User: Which surface of the target does the binder cover?

Advisor: The target is a cupin domain-containing protein from Bacillota, possibly just one domain of it, and the nanobody covers a patch of strands and neighbouring loops. All structures and outcomes here are computed, and none comes from an assay.

User: The target sequence is: MTNPNRNFELFKVEVKPHCEYNSDGHAPKTQEYILVARGELTIQLATGKYVLKEGDSIHFDCYLPHIFINHLDTMLEFTDIIYYL

The starting nanobody is: QVQLQESGGGLVQTGGSLRLSCKASGRTSRIDGMAWSRQAPGKQREFVASIDFEDSYPYYSGSVKGRFTVSRDNAKETVYLQMNDLKPEDSAVYYCAAIILIASGSHGRLEYYWGRGTQVTVSS

Numbering is sequential along each chain, with no antibody scheme. Each variant changes the incumbent, the best binder so far.

In CDR2, D52 grazes target T47 and G48; in CDR3, R109 rests on target H59. Would D52V with R109D tighten or loosen the predicted grip?

Advisor: Tighten it, so both changes stay. V52 packs against target T47 and G48, and D109 hydrogen-bonds to target H59. Valine probably suits that close approach better than a charged group, though either change could be responsible.

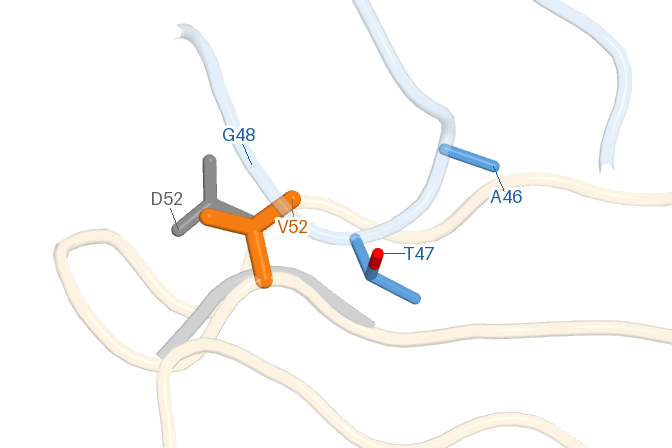
D52V beside target A46, T47 and G48, with the old side chain gray, the new one orange and target residues blue. Dashes in these pictures mark polar contacts in a single prediction; some don't hold up in repeat predictions, and the text doesn't count them.

User: V52 packs on target T47 and G48; Y112 in CDR3 touches target D61 and bonds to its backbone. Claim: the V52R, Y112F variant and the incumbent are predicted to bind about equally. True or false?

Advisor: False; the variant is predicted to bind far worse, with no reliable pose. Arginine may be too long for valine's spot, and phenylalanine lacks tyrosine's hydroxyl.

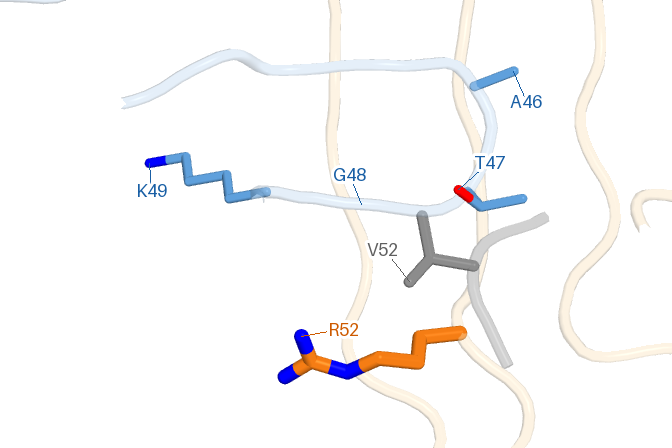
V52R near target A46, T47, G48 and K49.

User: In CDR3, L101 touches target Y50, S106 touches target D56, and the backbones of S106 and G108 pair with the target strand at S57 and H59. Explain whether L101P, S106R and G108I together gain or lose predicted affinity.

Advisor: They gain it and form the new incumbent. The pairing survives, R106 adds a salt bridge to target D56 and a hydrogen bond to the target E54 backbone, and I108 packs on target I58. These additions plausibly outweigh P101 only brushing target Y50.

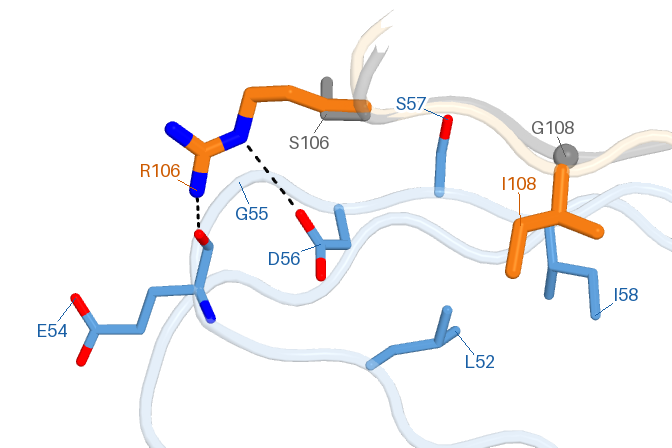
S106R and G108I along target E54 to I58.

User: V52 meets target T47 and G48. L110 in CDR3 lies against target Y50, I58 and F60, pairing its backbone with H59. Would V52L with L110W tighten or loosen the modelled grip?

Advisor: Loosen it greatly. W110 reaches target L45 and T47 but loses F60 and the backbone bond, while L52 loses target G48. The extra bulk may pry the surfaces apart.

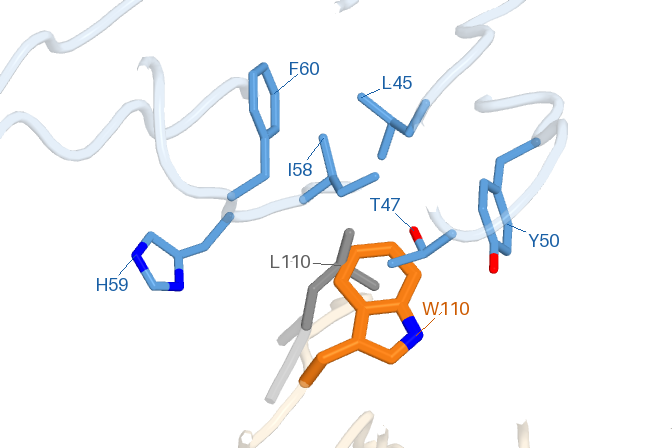
L110W among target Y50, I58, H59 and F60.

User: D32 in CDR1 bonds to and packs on target Y50; Y59 in CDR2 bonds to target Q44 and covers A46. Claim: D32N with Y59E leaves predicted binding about equal. True or false?

Advisor: False; predicted binding is worse. N32 keeps only the hydrogen bond, and E59 hardly reaches target A46. Losing the aromatic ring's coverage may contribute.

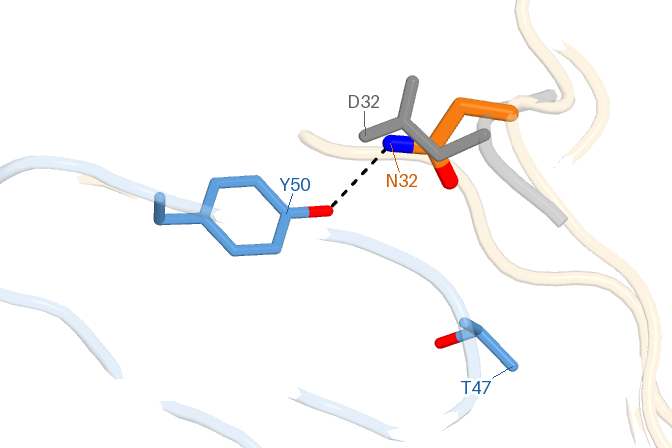
D32N near target T47 and Y50.

User: In CDR3, A103 has no stable contact, while Y112 packs on target F60 and D61 and bonds to the latter's backbone. Explain whether A103Y with Y112P gains or loses computed affinity.

Advisor: It gains, and both changes carry forward. Y103 makes no lasting contact and P112 only skims target D61, so contacts don't explain it. Proline might stiffen the loop.

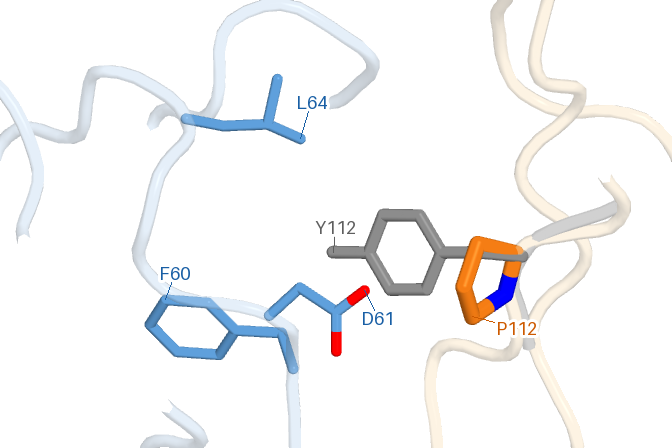
Y112P near target F60, D61 and L64.

User: D32 holds target Y50, its CDR1 neighbour G33 shares a backbone bond with target T47, and L110 sits against target Y50, I58 and F60. Would D32P, G33Q and L110I tighten or loosen the predicted grip?

Advisor: Loosen it sharply. I110 keeps leucine's contacts, but P32 lets go of target Y50, and Q33 bonds to the target A46 backbone instead of T47's. Some framework contacts vanish too. CDR1 seems the likelier cause.

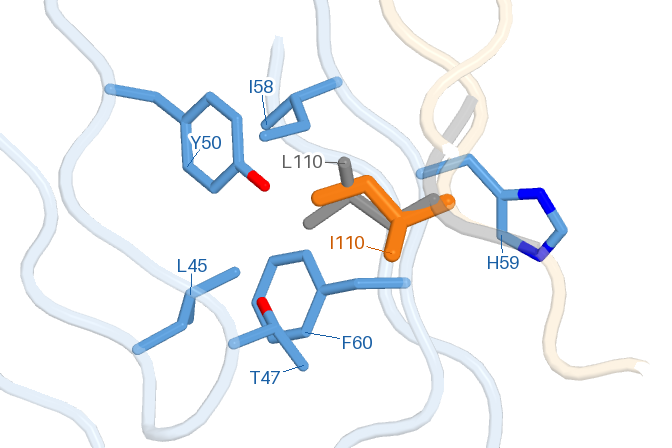
L110I among target Y50, I58, H59 and F60.

User: G33 bonds to target T47, binder S56 in CDR2 has no stable contact, and P112 skims target D61. Claim: G33A, S56D and P112S leave modelled binding about equal. True or false?

Advisor: False; the variant is modelled as weaker. A33 touches target T47 without the backbone bond, suggesting even a methyl crowds this spot. Binder D56 and S112 add no contacts.

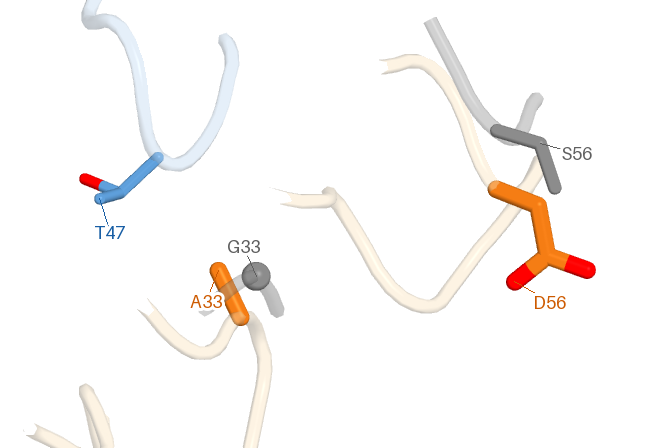
G33A and S56D, with target T47.

User: R106 forms a salt bridge with target D56, and L110 packs on target Y50, I58 and F60. Explain whether R106D with L110D gains or loses predicted affinity.

Advisor: It loses heavily, and no credible pose emerges. One aspartate would face a like charge and the other a hydrophobic patch, both probably costly.

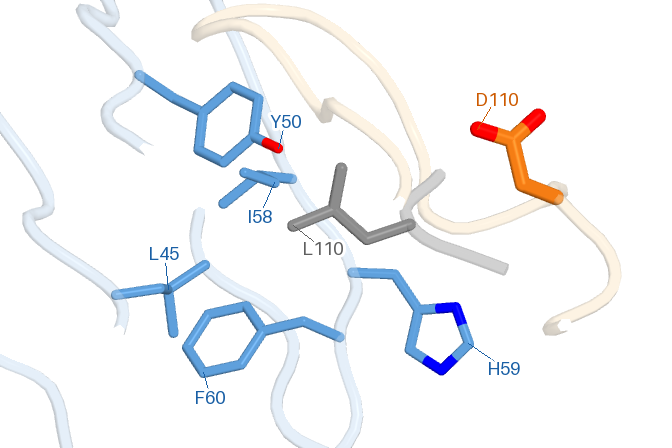
L110D laid onto the incumbent's pose, near target Y50, I58 and F60.

User: G33 bonds to target T47, and I99 in CDR3 packs on it. Would G33K with I99V tighten or loosen the computed grip?

Advisor: Loosen it a great deal. V99 still touches target T47, but K33 reaches for target K49 and Y50, and the binder shifts, shedding framework contacts with target P28 and Y63. Lysine probably cannot fit where glycine sits.

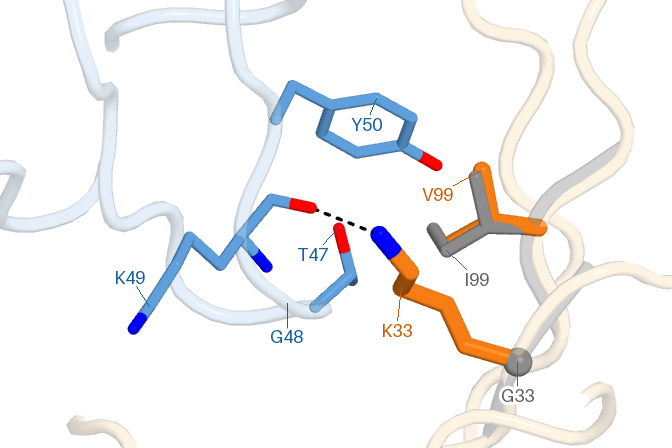
G33K and I99V near target T47 to Y50, with the old binder laid onto the new pose.

User: P101 brushes target Y50, R106 engages target D56, and I108 packs on target I58. Claim: P101W, R106M and I108N leave predicted binding about equal. True or false?

Advisor: False; predicted binding is much worse, and the pose is uncertain. Methionine cannot form the salt bridge and asparagine is a poor partner for isoleucine, though tryptophan's bulk may also matter.

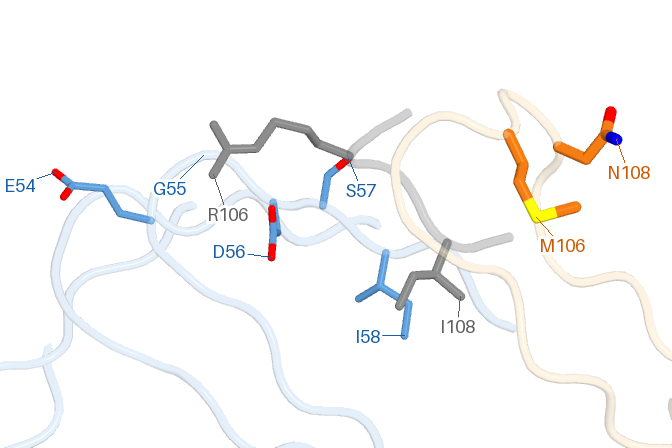
R106M and I108N laid onto the incumbent's pose, along target E54 to I58.

User: In CDR1, R30 has no stable contact and M34 grazes target T47. Explain whether R30D with M34R gains or loses expected affinity.

Advisor: It loses. The contacts are essentially unchanged and offer no explanation. Position 34 usually points into a nanobody's core, where arginine could disturb the loop's support.

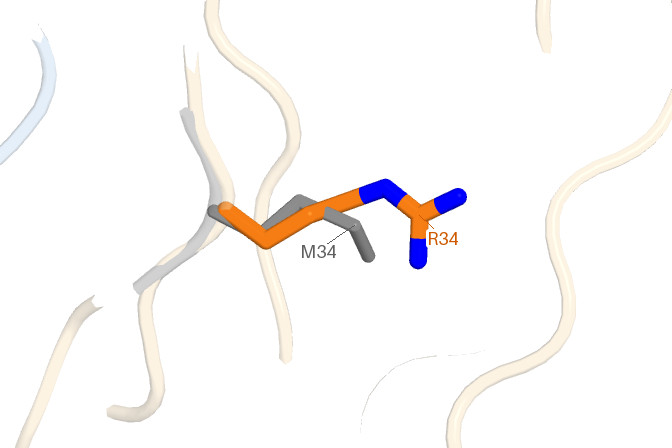
M34R, with no target residue close enough to draw.

User: A35 in CDR1 lightly touches target T47 and L64; I108 pairs with the target strand and packs on I58. Would A35L with I108D tighten or loosen the predicted grip?

Advisor: Loosen it severely, leaving no dependable pose. Leucine may crowd the interface, and aspartate would put a charge against a hydrophobic side chain.

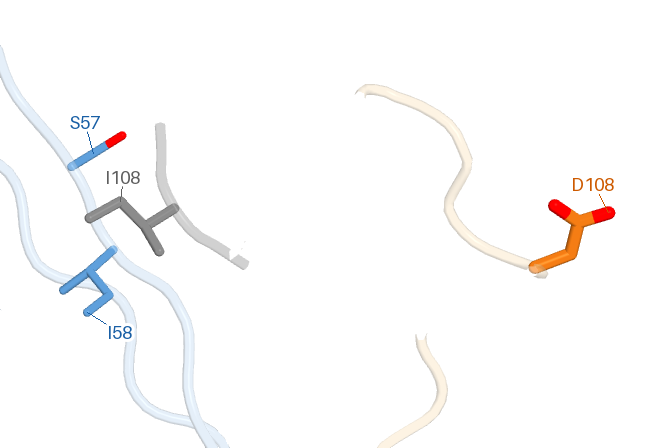
I108D laid onto the incumbent's pose, beside target S57 and I58.

User: D32 bonds to target Y50, and I51 in CDR2 grazes target A46. Claim: D32Y with I51D leaves computed binding about equal. True or false?

Advisor: False; computed binding is far worse. Y32 packs on target G48 and Y50 without the hydrogen bond, and D51 makes no stable contact. Position 51 normally faces inward, so a charge there may also unsettle CDR2.

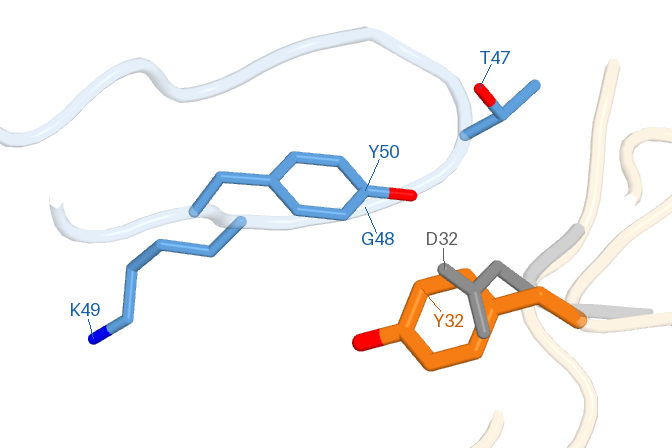
D32Y near target T47 to Y50.

User: D32 holds target Y50, I99 touches target T47, and H107 in CDR3 bonds to target S57 while lying along I58 and H59. Explain whether D32Y, I99L and H107Q gain or lose predicted affinity.

Advisor: They lose a great deal, and no pose is trustworthy. Histidine's flat ring may suit the strand better than glutamine, but the three effects cannot be separated.

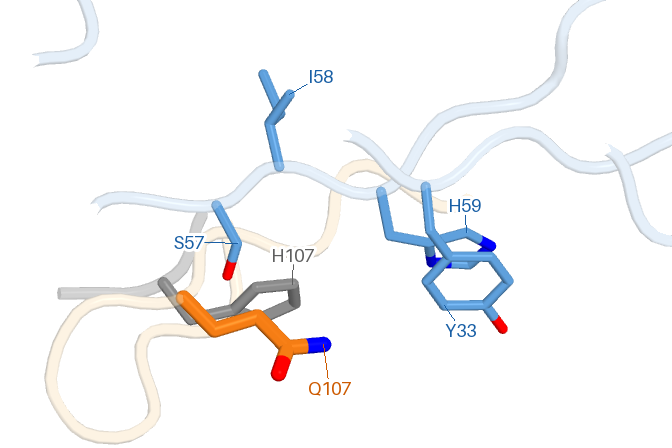
H107Q near target Y33, S57, I58 and H59.

User: S50 in CDR2 packs on target A46 and bonds to its backbone; R106 bonds to target E54 and D56. Would S50R with R106K tighten or loosen the modelled grip?

Advisor: Loosen it considerably. K106 keeps the salt bridge but loses the bond to the target E54 backbone. R50 bonds to the target L45 backbone instead, and framework contacts with target P28 and Y63 drop away, perhaps displaced by its bulk.

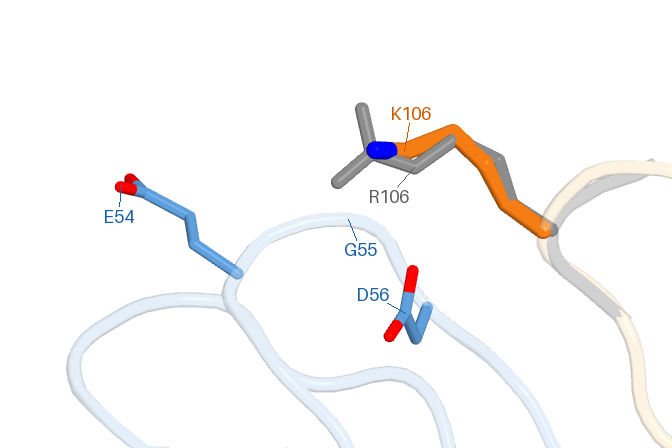
R106K beside target E54, G55 and D56.

User: G33 bonds to target T47, R106 to target E54 and D56, and I108 packs on target I58. Claim: G33A, R106Y and I108V leave predicted binding about equal. True or false?

Advisor: False; predicted binding is weaker. V108 retains isoleucine's contacts, but Y106 keeps only its backbone pairing and A33 again loses the bond to target T47. Those losses are the likelier causes.

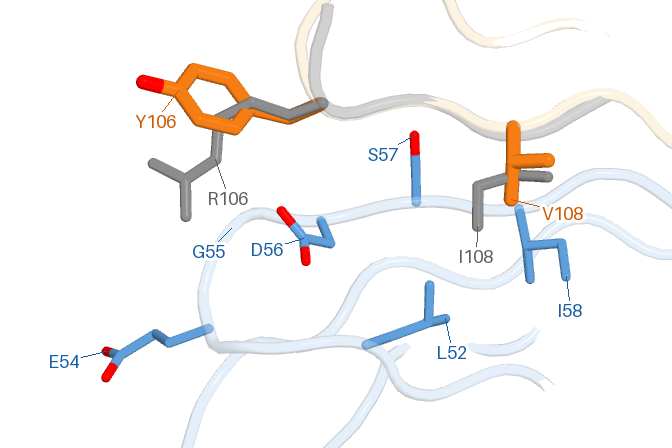
I108V and R106Y along target E54 to I58.

User: D32 bonds to target Y50, I51 grazes target A46, and I108 covers target I58. Explain whether D32R, I51G and I108Y gain or lose computed affinity.

Advisor: They lose it. Y108 spreads across target Y50, L52 and I58, but R32 abandons target Y50, and V52 comes off target T47 and G48. G51 still grazes target A46, though it may make CDR2 too flexible.

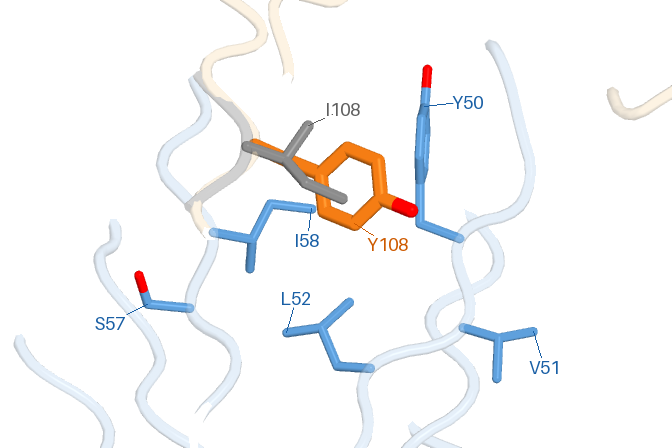
I108Y near target Y50, L52 and I58.

User: Which design is best overall?

Advisor: The one carrying D52V, L101P, A103Y, S106R, G108I, R109D and Y112P. It is predicted to bind far better than the start, with a confidently modelled interface.

Its sequence is: QVQLQESGGGLVQTGGSLRLSCKASGRTSRIDGMAWSRQAPGKQREFVASIVFEDSYPYYSGSVKGRFTVSRDNAKETVYLQMNDLKPEDSAVYYCAAIIPIYSGRHIDLEPYWGRGTQVTVSS

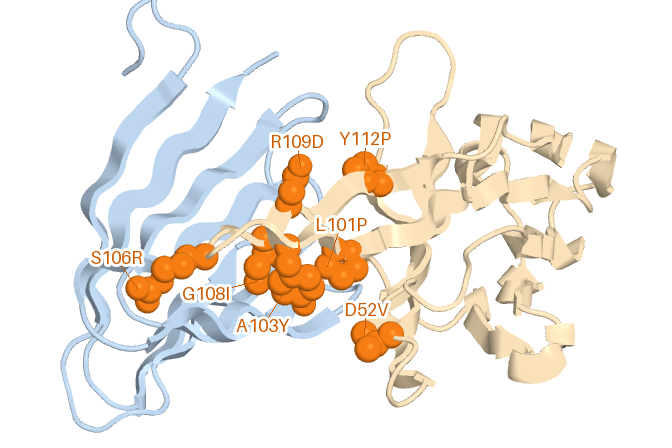
The final complex, with the target pale blue, the binder pale orange and side chains that differ from the start as orange spheres.

User: What does this target want from a binder?

Advisor: The predictions favor a CDR3 that pairs its backbone with target S57 and H59. Along it, they favor arginine at 106 facing target D56, histidine at 107, a hydrophobic residue at 108 over target I58, aspartate at 109 beside target H59, and leucine at 110 against target Y50, I58 and F60.

Around target A46 to Y50, they favor compact binder residues: D32, G33, S50 and V52. Binder Y59 and I99 add packing there, while framework F47 and W114 cover the target loop around Y63.

They disfavor variants with any side chain at 33, more bulk at 35, 50, 52 or 110, or charge at 34, 51, 108 or 110. Since every variant combines changes, each single-position preference remains an inference.